# Side-chain replacements in a minibinder against GlcG

The target was the bacterial protein GlcG.

Target sequence: MQSSLDLGEDEARLAIDACVAELKARKKTGSVAVADRHGELVGLLRMNGAGLATATIATNKVYTSSRLRQASGDLGRAAAEGGWDVHYHGDARYLGWEGGAPVFYRGDCVGSVAVSGLTGEEDFEIAQIGVTAILNSLD

Starting binder sequence: MILEIYKGYNYLEIYYKNGKKKIFLFIQFKKDKVIAYVNGKRISIEEALEIIKEILEELEKEQ

Predicted starting complex, target first:
Amino acid sequence: MQSSLDLGEDEARLAIDACVAELKARKKTGSVAVADRHGELVGLLRMNGAGLATATIATNKVYTSSRLRQASGDLGRAAAEGGWDVHYHGDARYLGWEGGAPVFYRGDCVGSVAVSGLTGEEDFEIAQIGVTAILNSLD
Amino acid sequence: MILEIYKGYNYLEIYYKNGKKKIFLFIQFKKDKVIAYVNGKRISIEEALEIIKEILEELEKEQ
């Protein structure tokens, strides 16, 4: 039997609220996703006006970031530099686009936050605001 | 006292806790600029450097 910390519904609500507030402040729309340490979806919000694909993309970004314990954009860069394909992992849910951010707590990845709808760099920047909201709520 | 640093391809995350003081510093290095946040708020690079200085000074006192 093994126990571990996972992001739960309270952390997902905090991160989603923080990311949505920033998207609104920039007068933009998108989707925000939160996954647990296993990459399984805990929360998802697609803002009114966001493209339908953004929900799936944000979900796949958190799947990737939690399971690989790294930013989804870092996976994409590693694939590009190494001459291989993200899907060589044998899982269609892996996505190498920027915007997924792992949540590290006490040296462990406890889940991830992602945004989709803007540029990859903006998505990742806003996702980190959600990560901050989670980390500020802990301890 | 907790100090954790996480590095990605073009960013640094610094989590610092000393008692009730919590600092989460996120710095991203883009091609033509550097972006910094502390505790979710955008700050200047000069402010980020001052925060790093404060953390280092506190670590030095603990020795």

All structures and effects on binding were computed, and none has been tested by experiment.

## The binder's sheet and the target's helical face

Trial 1 combined Tyr11Phe in the binder's second strand with Phe24Met in its third. Tyr11 had rested against target Ala71 and Phe124, and Phe24 against the target's helical residues Val131, Thr132 and Leu135. Relative to the running best, at this point the starting design, the variant was predicted to bind worse, and it was set aside. It could not be placed reliably on the target, so no contacts were available to explain the loss, and neither replacement could be blamed individually.

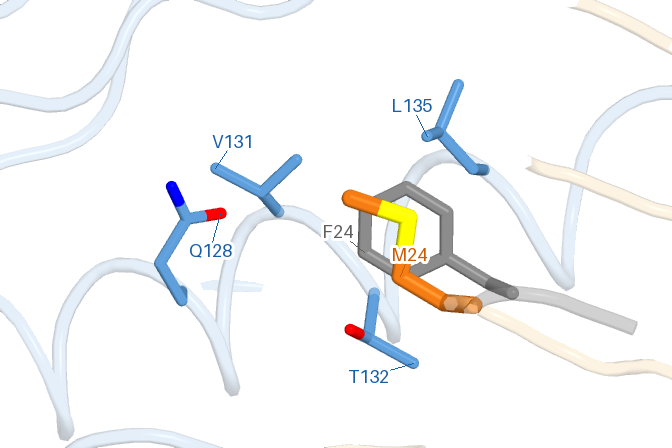
Phe24Met is shown with the old side chain in gray, the new one in orange, and target Gln128, Val131, Thr132 and Leu135 in blue. The close-ups each come from a single predicted structure, whose polar contacts are dashed; the text goes by what most predictions agree on, which may be fewer bonds.

Trial 2 introduced Gly40Leu in a binder loop, where the glycine had only grazed target Ile129 and Thr132. The prediction marked this variant as probably a worse binder, and the starting design was retained. Its position on the target was again uncertain. Leucine may have been too bulky for the site, or the loop may have needed a backbone shape that glycine adopts more easily.

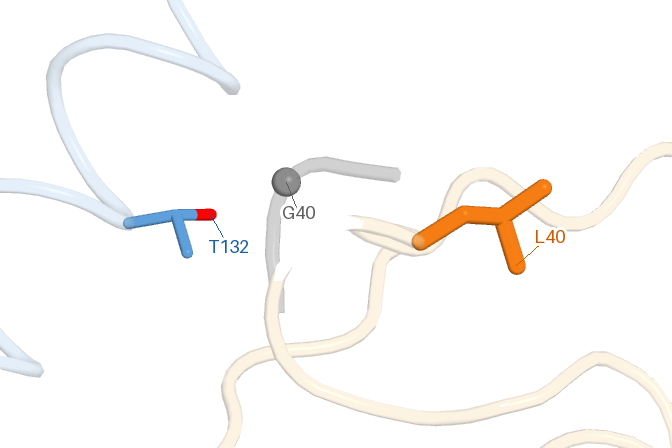
Gly40Leu is shown near target Thr132, with the variant laid onto the earlier design's pose.

Trial 3 made the replacement Gln28Tyr in the third strand, where the glutamine had made only marginal contact with target Glu121, Phe124 and Glu125. Upon this replacement, the complex was predicted to form far more readily, and the variant became the running best. Tyr28 lay firmly against those same residues. Elsewhere, the backbone of binder Lys31 gained a hydrogen bond to target Glu121, while binder Lys22 lost one to the backbone of target Leu138. The broad, rigid ring probably covered the target's phenylalanine and the carbon portions of its glutamates better than a flexible amide side chain could.

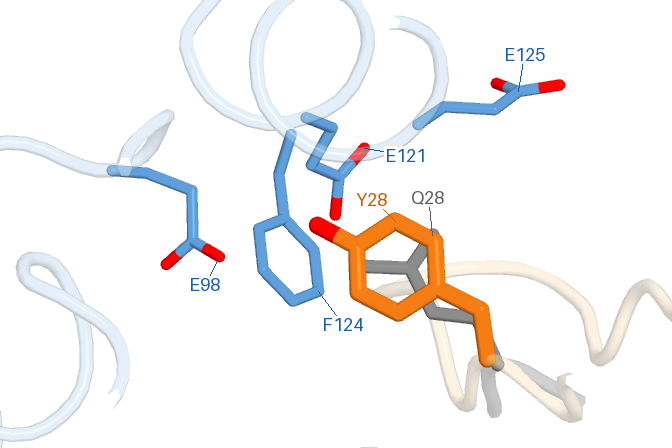
Gln28Tyr is shown with target Glu98, Glu121, Phe124 and Glu125.

Trial 4 tested Phe24Gln, removing a ring that in the running best lay against target Thr132 and Leu135. The replacement was expected to leave affinity about the same and was not adopted. Gln24 kept contact with Thr132 but not Leu135, and binder Tyr11 lost contact with target Ala71. This tolerance suggested that position 24 did not require an aromatic ring.

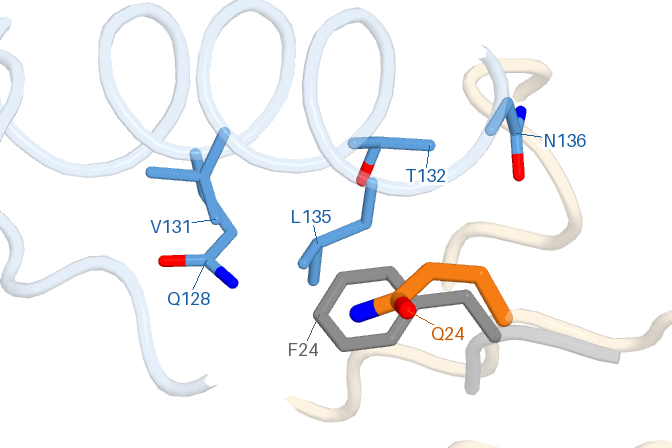
Phe24Gln is shown with target Gln128, Val131, Thr132, Leu135 and Asn136.

Trial 5 placed Tyr37Leu in the fourth strand. The tyrosine had formed hydrogen bonds with target Arg26 and Glu125 while leaning on Glu125 and Ile129. The predicted effect on affinity was detrimental, so tyrosine stayed. Leu37 touched only Glu125. Binder Lys30 lost its salt bridge to target Glu125, and binder Lys31 its backbone hydrogen bond to target Glu121. Binder Arg42 paired with Glu125 but also approached the like charge of target Arg26. Leucine probably fell short because this partly charged site suited a side chain offering both a broad surface and a hydrogen-bonding group.

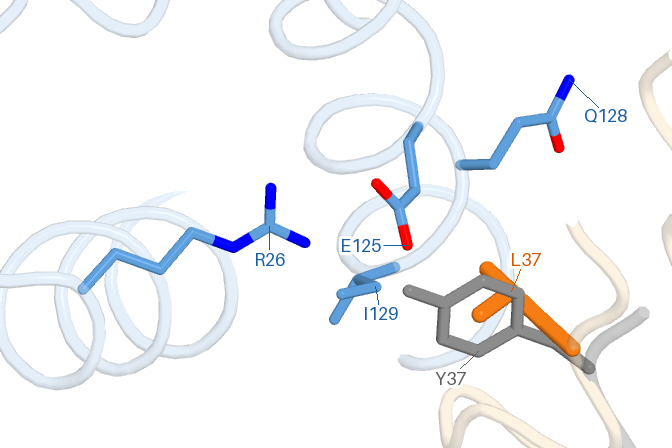
Tyr37Leu is shown with target Arg26, Glu125, Gln128 and Ile129.

## The first hairpin and its neighboring strand

Trial 6 introduced Tyr9Trp in the loop joining the binder's first two strands. Tyr9 had touched target Asp74 and Arg77, with its backbone hydrogen-bonded to Asp74. With the replacement applied, binding was predicted to persist essentially unchanged, and the running best stood. Trp9 preserved those contacts and also reached target Glu81, while binder Lys22 regained its hydrogen bond to the backbone of target Leu138. The additional ring surface apparently offered little at this site.

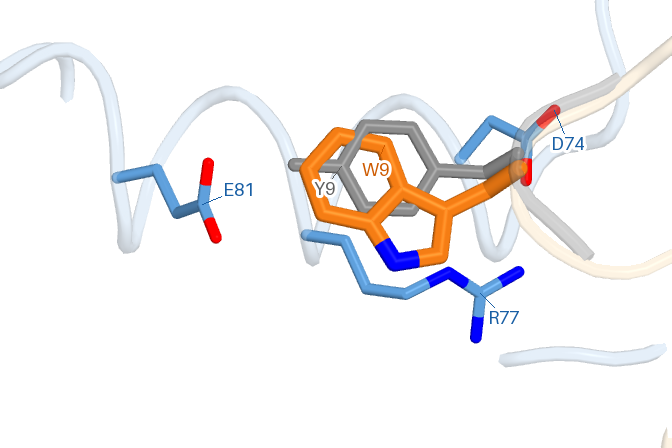
Tyr9Trp is shown with target Asp74, Arg77 and Glu81.

Trial 7 made the replacement Glu13Asn in the second strand, where the glutamate had formed a hydrogen bond with target Gln128. Relative to the running best, the variant was predicted to bind better, and Asn13 was carried forward with Tyr28. Asparagine kept the bond to Gln128. Binder Tyr15 exchanged its hydrogen bond to target Asp139 for one to the backbone of target Leu135, and settled against that leucine. Binder Lys22 bonded to the backbone of target Leu138, whereas binder Lys17 lost contact with Asp139 and binder Lys31 lost its bond to target Glu121. A shorter, neutral partner for Gln128 may have avoided the cost of partly burying a charge, although the surrounding shifts could also have contributed.

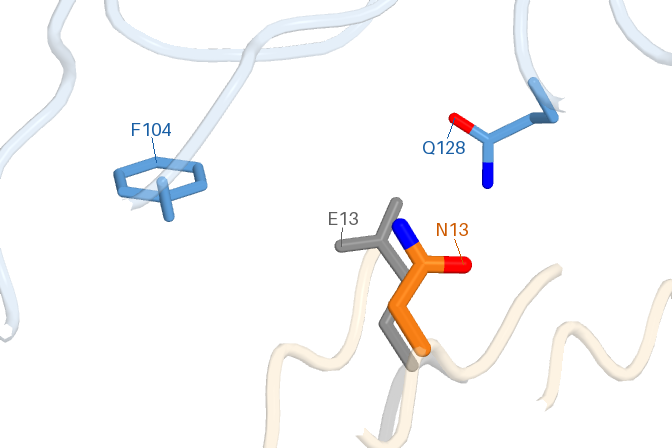
Glu13Asn is shown with target Phe104 and Gln128.

Trial 8 paired Ile2Leu in the first strand with Phe24Ile in the third. Ile2 had made no consistent contact with the target, while Phe24 had covered target Val131, Thr132 and Leu135. The prediction marked the variant as probably a better binder, and both replacements entered the running best. Leu2 brushed target Arg106, and Ile24 sat against target Thr132, Leu135 and Asn136. New hydrogen bonds joined binder Tyr6 and Lys22 to the target backbone at Gly107 and Leu135, respectively, and the bond from binder Lys31 to target Glu121 returned. Binder Tyr15 lost its hydrogen bond to Leu135, Lys22 no longer leaned on Asn136, and binder Lys30 lost a salt bridge to Glu121. Isoleucine favors strands and may have fitted the helix well, but the gain could not be assigned to either replacement alone.

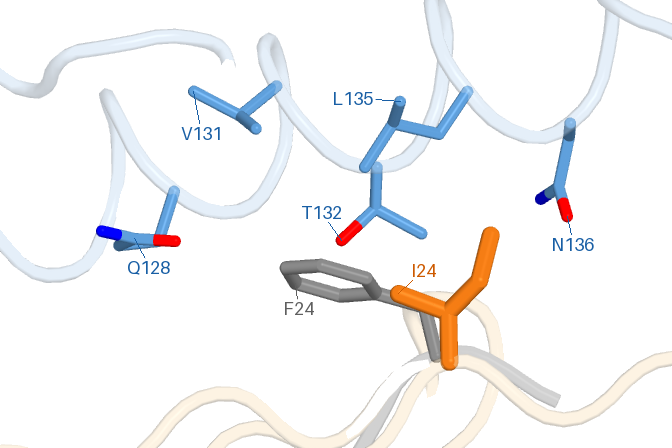
Phe24Ile is shown with target Gln128, Val131, Thr132, Leu135 and Asn136.

Trial 9 combined Tyr6Glu in the first strand with Glu57Arg in the binder's helix. Tyr6 had rested on target Phe104 and formed a hydrogen bond to the backbone of target Gly107, whereas Glu57 had no lasting contact with the target. Upon these replacements, the modeled complex formed about as readily, and neither was kept. Glu6 still touched Phe104 but lacked the hydrogen bond, and Arg57 stayed out of the interface. Either both changes mattered little or their effects offset each other.

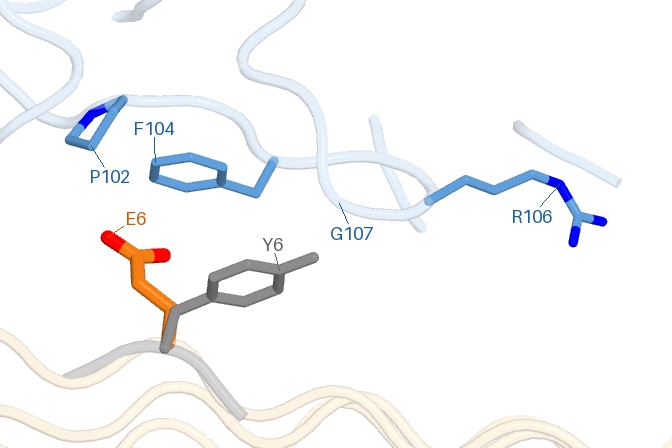
Tyr6Glu is shown with target Pro102, Phe104, Arg106 and Gly107.

Trial 10 tested Tyr6Glu alone, again replacing the tyrosine that met target Phe104 and Gly107. This replacement was expected to leave affinity intact, and the running best was unchanged. As before, Glu6 kept only the contact with Phe104. Neither the ring nor its hydrogen bond appeared essential, and by inference Glu57Arg had done little in the preceding trial.

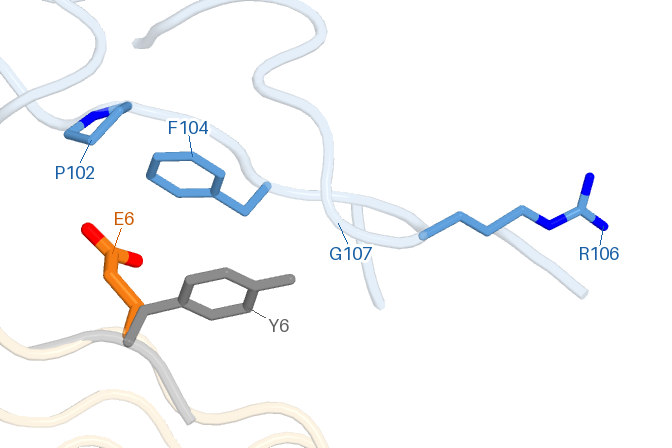
Tyr6Glu is shown beside target Pro102, Phe104, Arg106 and Gly107.

## The charged patches around target Glu121 and Arg77

Trial 11 made the replacement Tyr28Phe, removing the hydroxyl from the binder ring that lay against target Glu121, Phe124 and Glu125. No appreciable effect on affinity was predicted, and tyrosine was retained. Phe28 touched the same residues, which suggested that the large gain from Gln28Tyr had come from the ring and owed little to the hydroxyl.

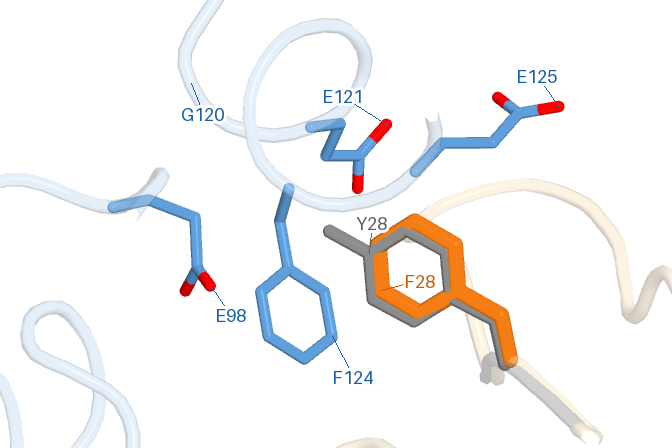
Tyr28Phe is shown with target Glu98, Gly120, Glu121, Phe124 and Glu125.

Trial 12 introduced Tyr28His at the same site over target Glu121, Phe124 and Glu125. With histidine in place, binding was predicted to weaken, and the variant was dropped. His28 stayed against Phe124 and Glu125 and added a hydrogen bond to Glu125, but neither it nor binder Lys30 rested on Glu121 any longer. Farther away, binder Tyr15 moved from target Leu135 to Tyr105 and Asp139, binder Lys17 met Asp139, and binder Lys22 lost its bond to the Leu135 backbone. The smaller, more polar ring probably covered the patch less well than tyrosine or phenylalanine, and the new hydrogen bond did not appear to compensate.

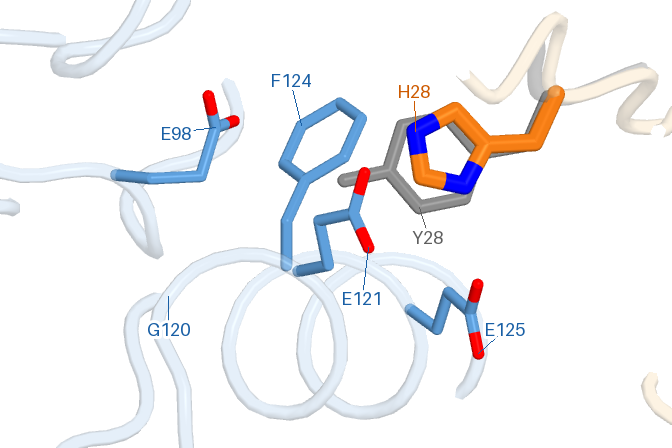
Tyr28His is shown with target Glu98, Gly120, Glu121, Phe124 and Glu125.

Trial 13 tested Tyr9Phe in the binder's first loop. In the running best, Tyr9 leaned on target Arg77 and formed hydrogen bonds with target Glu81 and, through its backbone, Asp74. The variant was predicted to bind about the same and was not carried forward. Phe9 lost the bond to Glu81, kept the backbone bond, and touched target Asp74, Arg77 and Ala78, while binder Asn10 gained a hydrogen bond to Arg77. Together with Tyr9Trp, this suggested that the site accepted different aromatic rings about equally.

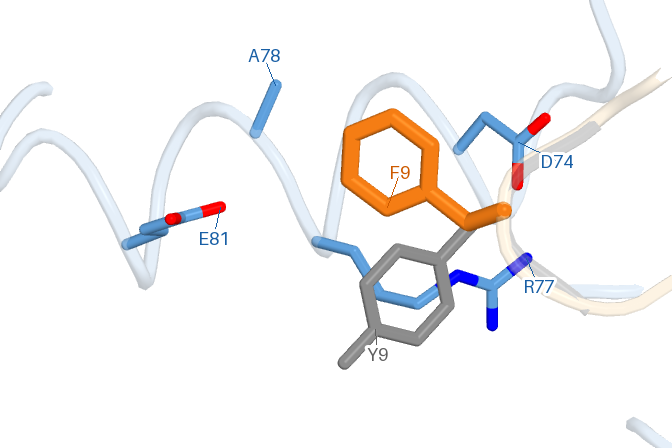
Tyr9Phe is shown with target Asp74, Arg77, Ala78 and Glu81.

Trial 14 placed Lys31His in a binder loop, where the lysine had engaged target Glu121 only through a backbone hydrogen bond. The prediction marked this as probably a neutral change, and lysine stayed. His31 kept that bond, and its side chain both lay against Glu121 and formed a hydrogen bond with it. However, binder Asp32 came close to the same glutamate, and repulsion between the acids may have canceled any benefit.

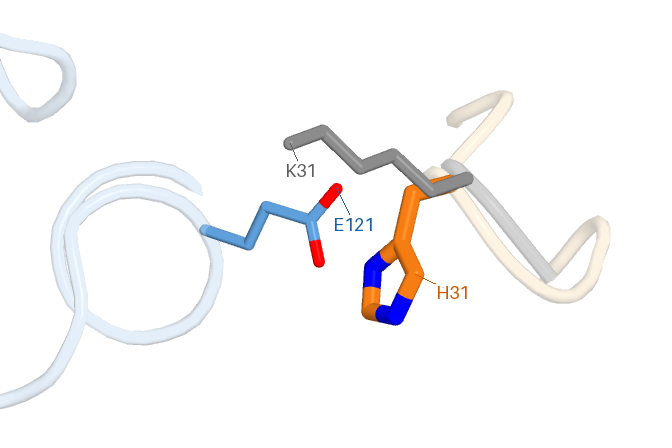
Lys31His is shown with target Glu121.

## The outer strands of the sheet

Trial 15 combined Glu4Gln with Tyr6Glu in the first strand. Glu4 had rested on target Arg106 and bonded to its backbone, while Tyr6 had met target Phe104 and Gly107. Upon these replacements, the complex was predicted to form about as readily, and the running best stood. Gln4 formed hydrogen bonds to the target backbone at Phe104, Arg106 and Gly107, and both new residues touched Phe104. Glu6 again lacked the bond to Gly107. Binder Lys17 gained contact with target Asp139, and binder Tyr15 lost contact with target Leu135. The added hydrogen bonds may simply have replaced similar ones to water.

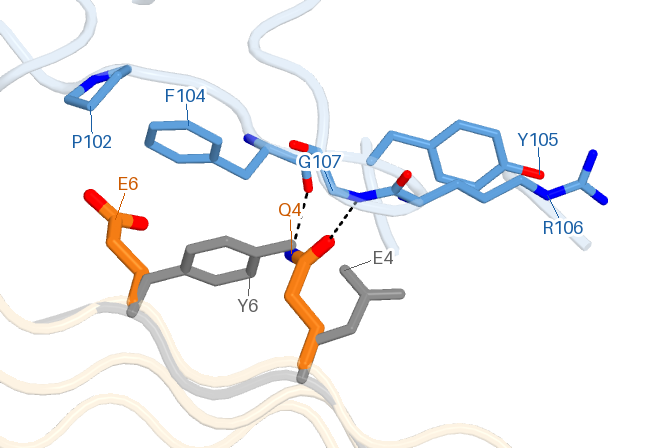
Glu4Gln and Tyr6Glu are shown with target Pro102, Phe104, Tyr105, Arg106 and Gly107.

Trial 16 paired Tyr6Thr in the first strand with Tyr37Ser in the fourth. Tyr6 had contacted target Phe104 and Gly107, and Tyr37 had engaged target Arg26, Glu125 and Ile129. The pair was expected to lower affinity sharply and was rejected. Thr6 still touched Phe104, and binder Glu4 took up a bond to the Gly107 backbone, but Ser37 made no consistent contact. Binder Arg42 again paired with Glu125 near the like charge of Arg26, and binder Tyr15 left target Leu135. The earlier results for Tyr37Leu and Tyr6Glu made position 37 the likelier source of the loss, although neither of the present replacements was tested alone.

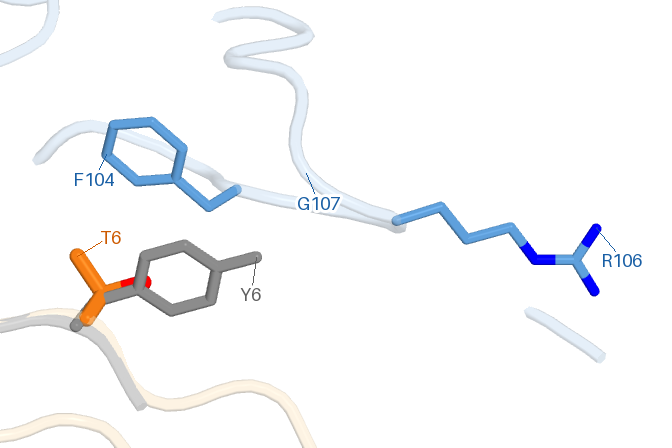
Tyr6Thr is shown with target Phe104, Arg106 and Gly107.

## The interface as a whole

The best design overall came from trial 8. It carried Ile2Leu, Glu13Asn, Phe24Ile and Gln28Tyr, had a confidently modeled interface, and was predicted to bind far better than the starting design.

Final binder sequence: MLLEIYKGYNYLNIYYKNGKKKIILFIYFKKDKVIAYVNGKRISIEEALEIIKEILEELEKEQ

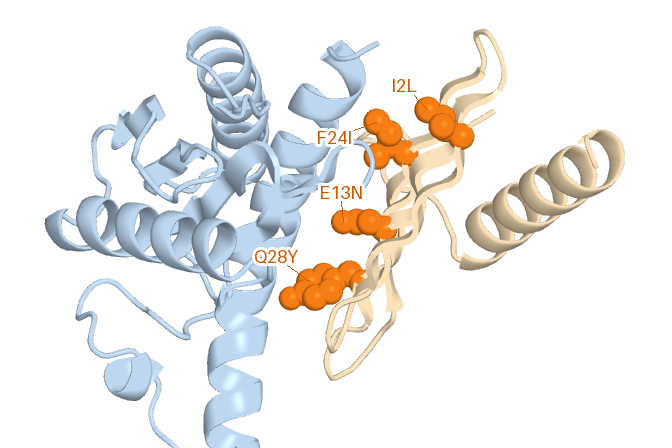
The whole final complex is shown with the target in pale blue, the binder in pale orange, and the side chains that differ from the start as orange spheres.

The predictions most clearly favored aromatic side chains against the target helix from Glu121 to Ile129. Binder position 28 was best served by tyrosine or phenylalanine, and position 37 by tyrosine, which combined surface contact with hydrogen bonds to target Arg26 and Glu125. At binder position 13, neutral asparagine was preferred to glutamate opposite target Gln128. Leu2 and Ile24 were favored as a pair, and position 24 did not need a ring. Binder Lys22, Phe26 and Ile35 also lined the interface but were never varied, while positions 4, 6, 9 and 31 tolerated some replacements without gaining from them.

The predictions argued against glutamine or histidine at binder position 28, leucine at 37 or 40, and the pairs Tyr11Phe with Phe24Met and Tyr6Thr with Tyr37Ser. Overall, they favored covering the target's helical face with well-fitted rings over adding hydrogen bonds around its edges.